Researcher: The binder covers a surface of strands, flanked by helices and loops, on an actinomycete protein containing the C-terminal domain of the microcin J25-processing protein McjB.

The target sequence is: MKARATALVKPAGNTFSGLPAAFSVLVAKVLGRQSPHRIRRVLTAVSRGARPATLAEAEAAHRAVLGSSVMMAGDGCLPRSIAVALLCRLRGRWPTWHVGAQIHPFRAHSWVVAEGVAVGETGDMSRWKSLITVGSQGDPR

The starting 63-residue minibinder is: MSKKDRQDLIESLEFYLKQTGSLSKEQEELLRDLKEGKDPDEEAVSNFVYALFNFAAAQGKVW

Predicted complex (target, then binder):
Amino acid sequence: MKARATALVKPAGNTFSGLPAAFSVLVAKVLGRQSPHRIRRVLTAVSRGARPATLAEAEAAHRAVLGSSVMMAGDGCLPRSIAVALLCRLRGRWPTWHVGAQIHPFRAHSWVVAEGVAVGETGDMSRWKSLITVGSQGDPR
Amino acid sequence: MSKKDRQDLIESLEFYLKQTGSLSKEQEELLRDLKEGKDPDEEAVSNFVYALFNFAAAQGKVW
């Protein structure tokens, strides 16, 4: 570890995961300010060539992004879901990225899915309508 | 576009109309195209989803 990273850059003690996560968060905040069509187009382009993320890979990316959540405070799920997908992409993978809503009760959310599981979500996501989806090749919903 | 994805968009547009009382011209065209089985304009879909997301955010209903 020592030859590749500076341990003093991040509080977690392994700077490899901290630096890519911080970079992914910064990029996600910038991208999240773009038009919705541009966000979709950019993520579609970025996902090309990546293989589907495993659940473990997506969960690790989710935890790393949450470790950087000070930069995500107040912005909510959209920059966070983008950051998780981008971090997976830096690691050669892509989870399926979603933006959607449920009607009863009315709520909106953005999330990622790997191996059919909504990463970092505690509730039953089956009632959620996915209205925008950006997935890897061969990874349905 | 899958049958489920189409239906999800239609239901979301109809919900939005019921809640706000109107749809923009772009949203009306989107709803019509979806109901007629046409492939929708992707930019129109994105614009509507953003409007729906912002409507939820204004009510504190983004999770």

Modeller: All structures and binding outcomes here are computed predictions, with no laboratory measurement. Each trial changes the binder and is compared with the parent, the best design so far.

Researcher: With phenylalanine 15 to isoleucine, does the binder become less sticky?

Modeller: Yes, far less sticky in the prediction. Phe15, in the binder's first helix, rests against the target's loop residues Ile103 and Phe106. The variant has no reliable pose; isoleucine, branching close to the backbone, may fit poorly here.

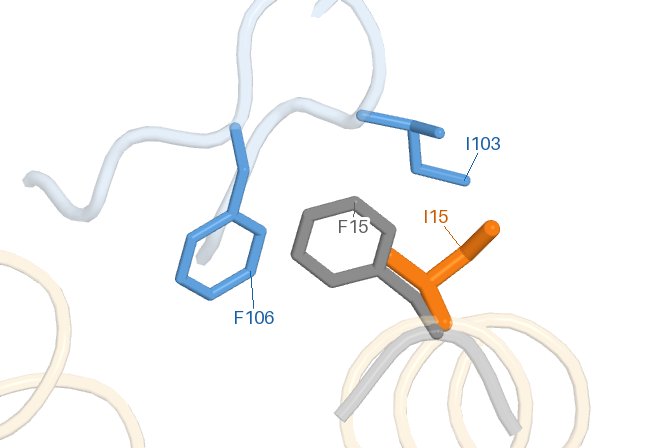
Phenylalanine 15 to isoleucine, with the old side chain gray, the new one orange, and target Ile103 and Phe106 blue. Throughout, dashed lines are the polar contacts of just the one model drawn; the text goes by what most predictions agree on, which may be fewer bonds.

Researcher: Would leucine 52 to valine hurt the binder's grip?

Modeller: Yes, predicted binding weakens greatly. Leu52, in the binder's third helix, also meets target Phe106. Valine is shorter and less suited to helices, which may explain why the variant cannot be placed with confidence.

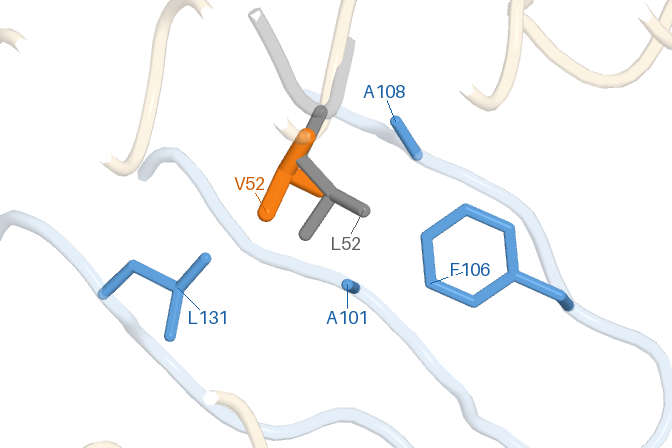
Leucine 52 to valine, with target Ala101, Phe106, Ala108 and Leu131.

Researcher: Rate glutamate 11 to tyrosine: helps, hurts, or neutral?

Modeller: It hurts predicted binding badly. The first-helix glutamate forms a salt bridge with target Lys129, whereas uncharged tyrosine finds no lasting partner. Binder Ser12 also loses touch with target Leu131. The charge pairing probably matters.

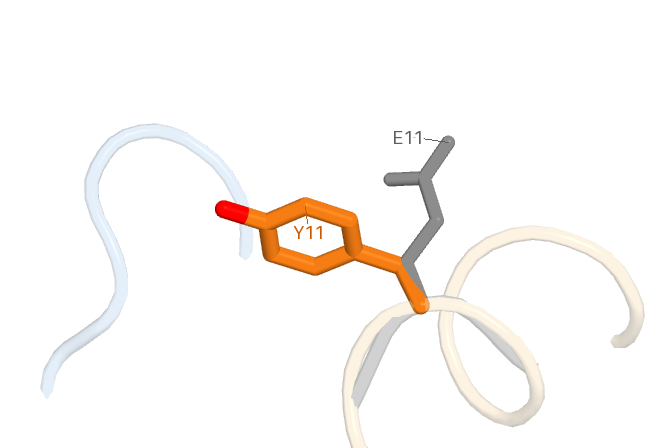
Glutamate 11 to tyrosine, with the old binder laid onto the new pose.

Researcher: With aspartate 8 to serine and leucine 52 to methionine, is the binder less sticky?

Modeller: Yes, it is predicted to be much less so. Binder Asp8 pairs with target Lys129, and serine lacks its charge; flexible methionine may sit less snugly against target Phe106. No dependable pose emerges, and neither change can be blamed alone.

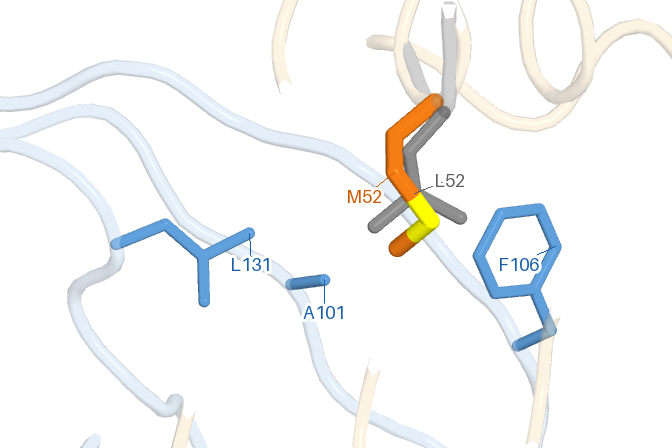
Leucine 52 to methionine, with target Ala101, Phe106 and Leu131.

Researcher: Would aspartate 8 to tryptophan with glutamate 43 to asparagine hurt the grip?

Modeller: Yes, the modelled grip is far weaker. Tryptophan spreads over target Ala101, Ile103, Lys129 and Leu131 but cannot form aspartate's salt bridge, while asparagine drops the contact with target His37. The binder shifts: its Asp5 replaces its Glu11 at target Lys129, and its Leu9 and Ser12 leave target Leu131. A side chain touching more surface need not mean a better interface.

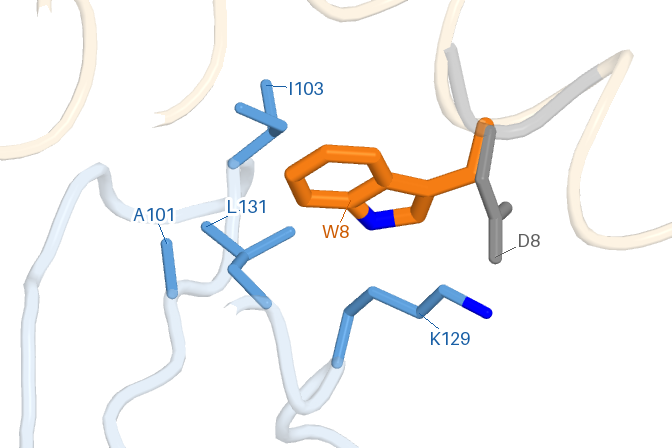
Aspartate 8 to tryptophan, with the old binder laid onto the new pose beside target Ala101, Ile103, Lys129 and Leu131.

Researcher: Does phenylalanine 55 to proline help, hurt, or do neither?

Modeller: It hurts computed binding severely, leaving no trustworthy pose. Binder Phe55 lies against target Phe106. Proline removes that aromatic contact and probably distorts the third helix, since it cannot donate a backbone hydrogen bond.

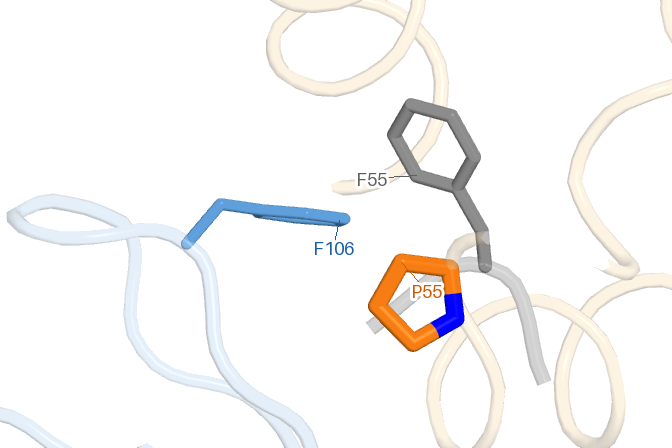
Phenylalanine 55 to proline, with target Phe106.

Researcher: Does glutamate 43 to arginine make the binder less sticky?

Modeller: No, it is predicted to be stickier, and becomes the parent. Both side chains reach from the third helix to target His37, so the contacts do not explain the gain.

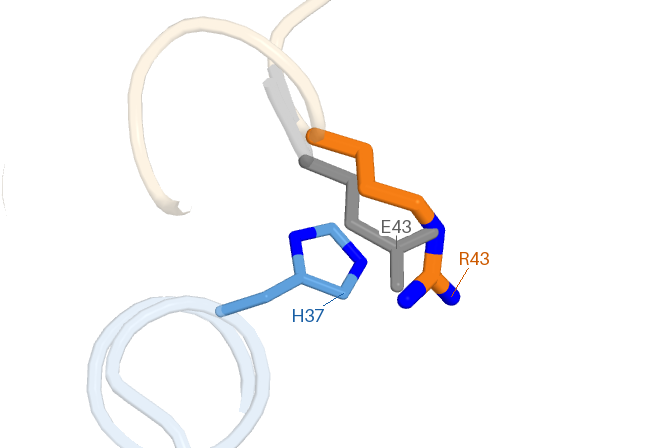
Glutamate 43 to arginine, with target His37.

Researcher: Would leucine 9 to proline loosen the grip?

Modeller: No, binding is expected to hold steady, and the parent stays. Proline keeps leucine's contact with target Leu131, despite sitting in the first helix. Gains and losses elsewhere may cancel: binder Asp8, for example, trades its salt bridge for a hydrogen bond to the backbone of target Ser130.

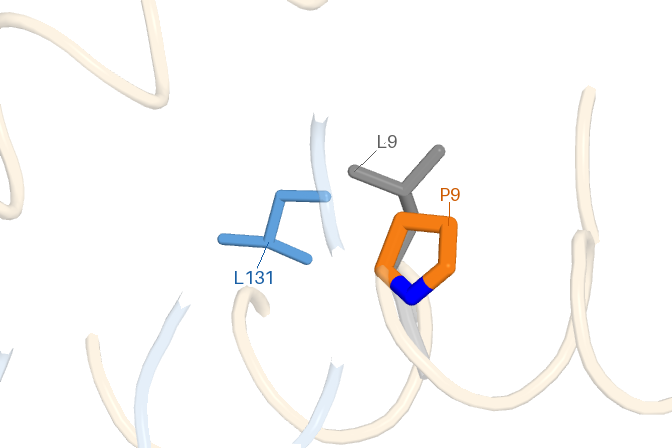
Leucine 9 to proline, with target Leu131.

Researcher: How does tryptophan 63 to valine rate?

Modeller: It helps predicted binding and joins Arg43 in the parent. At the binder's tail, both residues touch target Arg107, His109 and Trp128 and make a backbone hydrogen bond with target Ala108. Those unchanged contacts leave the benefit unexplained.

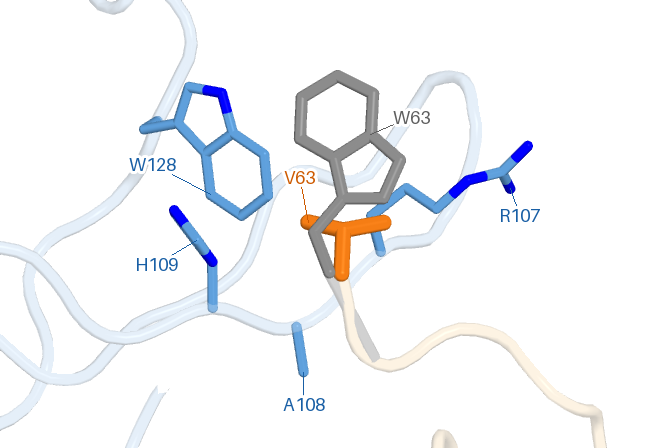
Tryptophan 63 to valine, with target Arg107, Ala108, His109 and Trp128.

Researcher: With serine 46 to isoleucine and leucine 52 to tyrosine, does stickiness fall?

Modeller: Yes, steeply, according to the prediction. Isoleucine keeps serine's contacts with target Pro36 and His37 and adds Arg40. Tyrosine keeps target Phe106, adds Ala101 and hydrogen-bonds to the backbone of Gln102. However, binder Ser12 and Lys61 no longer nestle against target Leu131 and Arg107, respectively. The added bulk may disturb the fit, though either change could be responsible.

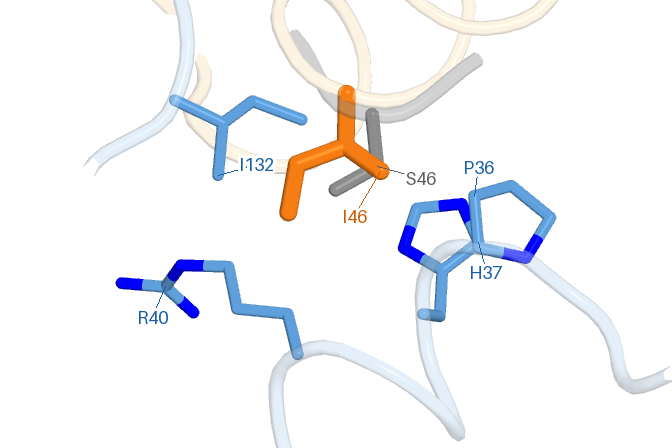
Serine 46 to isoleucine, with target Pro36, His37, Arg40 and Ile132.

Researcher: Would serine 46 to aspartate with tyrosine 50 to phenylalanine hurt the grip?

Modeller: No, the modelled grip improves, and both third-helix changes enter the parent. Aspartate adds a salt bridge with target Arg40 and a hydrogen bond to His37. Where tyrosine meets only target Pro36, phenylalanine also reaches Ile39, Leu78 and Ile132. Matching a positive charge and removing a hydroxyl beside a nonpolar patch could each contribute; this trial does not separate them.

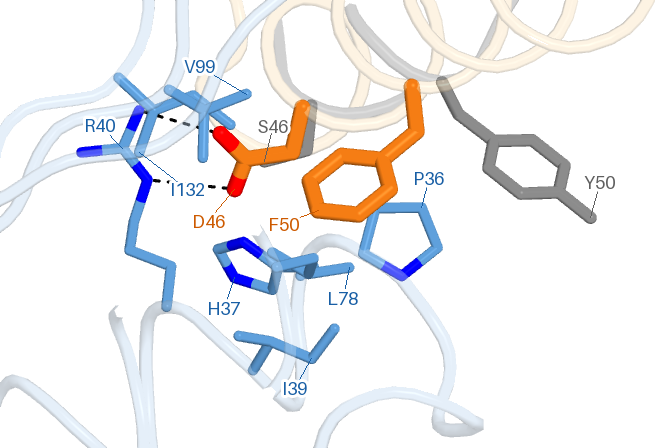
Serine 46 to aspartate and tyrosine 50 to phenylalanine, with target Pro36, His37, Ile39, Arg40, Leu78 and Ile132.

Researcher: Rate phenylalanine 15 to leucine: helps, hurts, or neutral?

Modeller: Neutral in the prediction, so the parent keeps Phe15. Leucine still touches target Ile103 and Phe106. Given isoleucine's poor showing in an earlier parent, shape seems to matter more here than an aromatic ring.

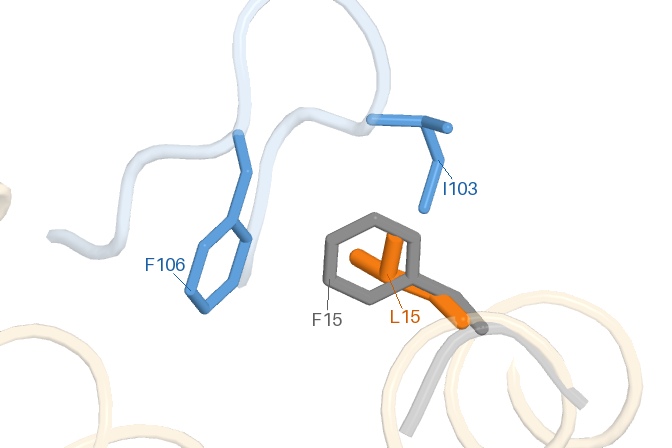
Phenylalanine 15 to leucine, with target Ile103 and Phe106.

Researcher: Is the binder less sticky with aspartate 5 to leucine?

Modeller: No, it is predicted to be about as sticky, and the change is not kept. This first-helix position exchanges a salt bridge with target Arg141 for nonpolar contact with target Leu131, perhaps an even trade.

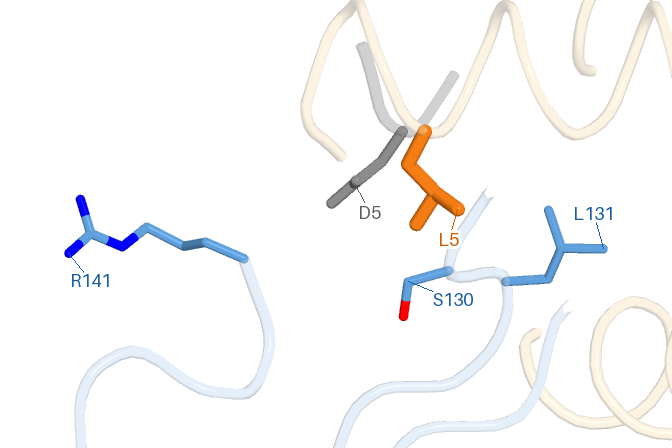
Aspartate 5 to leucine, with target Ser130, Leu131 and Arg141.

Researcher: Would leucine 9 to tyrosine with alanine 56 to methionine weaken the grip?

Modeller: Yes, computed binding weakens. Tyrosine retains target Leu131 and hydrogen-bonds to its backbone, while methionine adds target Arg107 to alanine's partners, Phe106 and Ala108. Yet binder Phe15, Phe55 and Val63 lose target Ile103, Phe106 and Arg107, respectively. The larger pair may crowd out existing contacts.

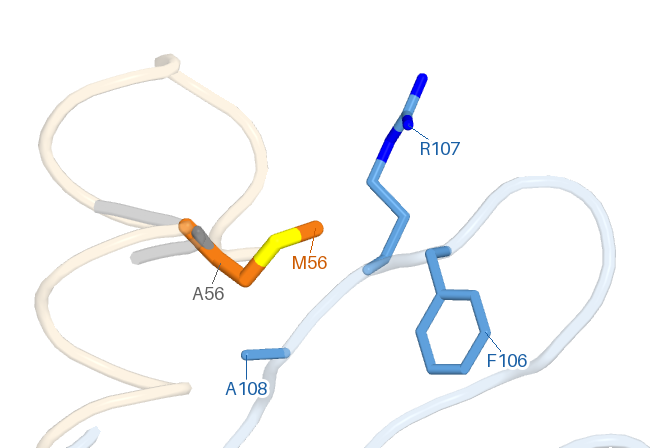
Alanine 56 to methionine, with target Phe106, Arg107 and Ala108.

Researcher: How do serine 2 to proline and glutamate 42 to arginine rate together?

Modeller: Neutral for predicted binding, so the parent stands. Serine, in the binder's opening loop, only grazes target Arg141, and proline has no consistent contact. The new arginine gives up glutamate's salt bridge with target Arg40 for one with target Asp139, which may offset its nearness to the target's positive Arg40 and Arg141.

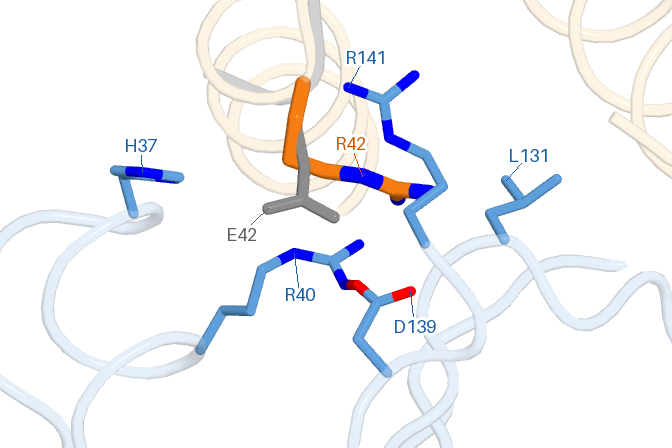
Glutamate 42 to arginine, with target His37, Arg40, Asp139 and Arg141.

Researcher: Does valine 63 to tryptophan make the binder less sticky?

Modeller: No, modelled stickiness is about equal, and valine stays. Tryptophan loses target Arg107 but keeps His109, Trp128 and the backbone bond to Ala108. Valine's earlier advantage may therefore depend on the rest of the binder.

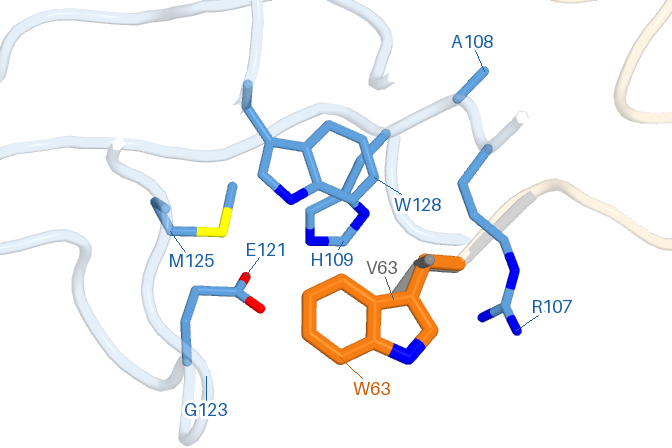
Valine 63 to tryptophan, with target Arg107, Ala108, His109 and Trp128.

Researcher: Which design ranks best overall?

Modeller: The one carrying Arg43, Asp46, Phe50 and Val63, which has a confidently modelled interface and far better predicted binding than the start.

Its sequence is: MSKKDRQDLIESLEFYLKQTGSLSKEQEELLRDLKEGKDPDERAVDNFVFALFNFAAAQGKVV

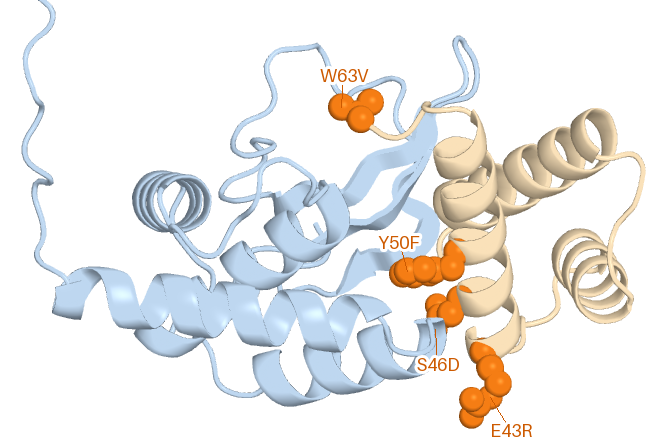
The whole final complex, with the target pale blue, the binder pale orange, and side chains that differ from the start as orange spheres.

Researcher: What does this target want from a binder?

Modeller: The predictions favor well-fitted nonpolar side chains around target Phe106: phenylalanine or leucine at binder position 15, with Leu52, Phe55 and a small Ala56. Binder Val49 and Phe53 cover the target's strands, though no trial varies them. Acidic residues at binder positions 8 and 11 suit target Lys129. Against the target's helices, binder Arg43 and the pair Asp46 and Phe50 are favored, while binder Lys61 and Val63 hold target Ala108 through their backbones. Binder positions 5, 42 and 63 appear more tolerant.

The predictions argue against binder Ile15, Val52, Pro55 and Tyr11, and against bulky combinations that win new contacts at the expense of existing ones.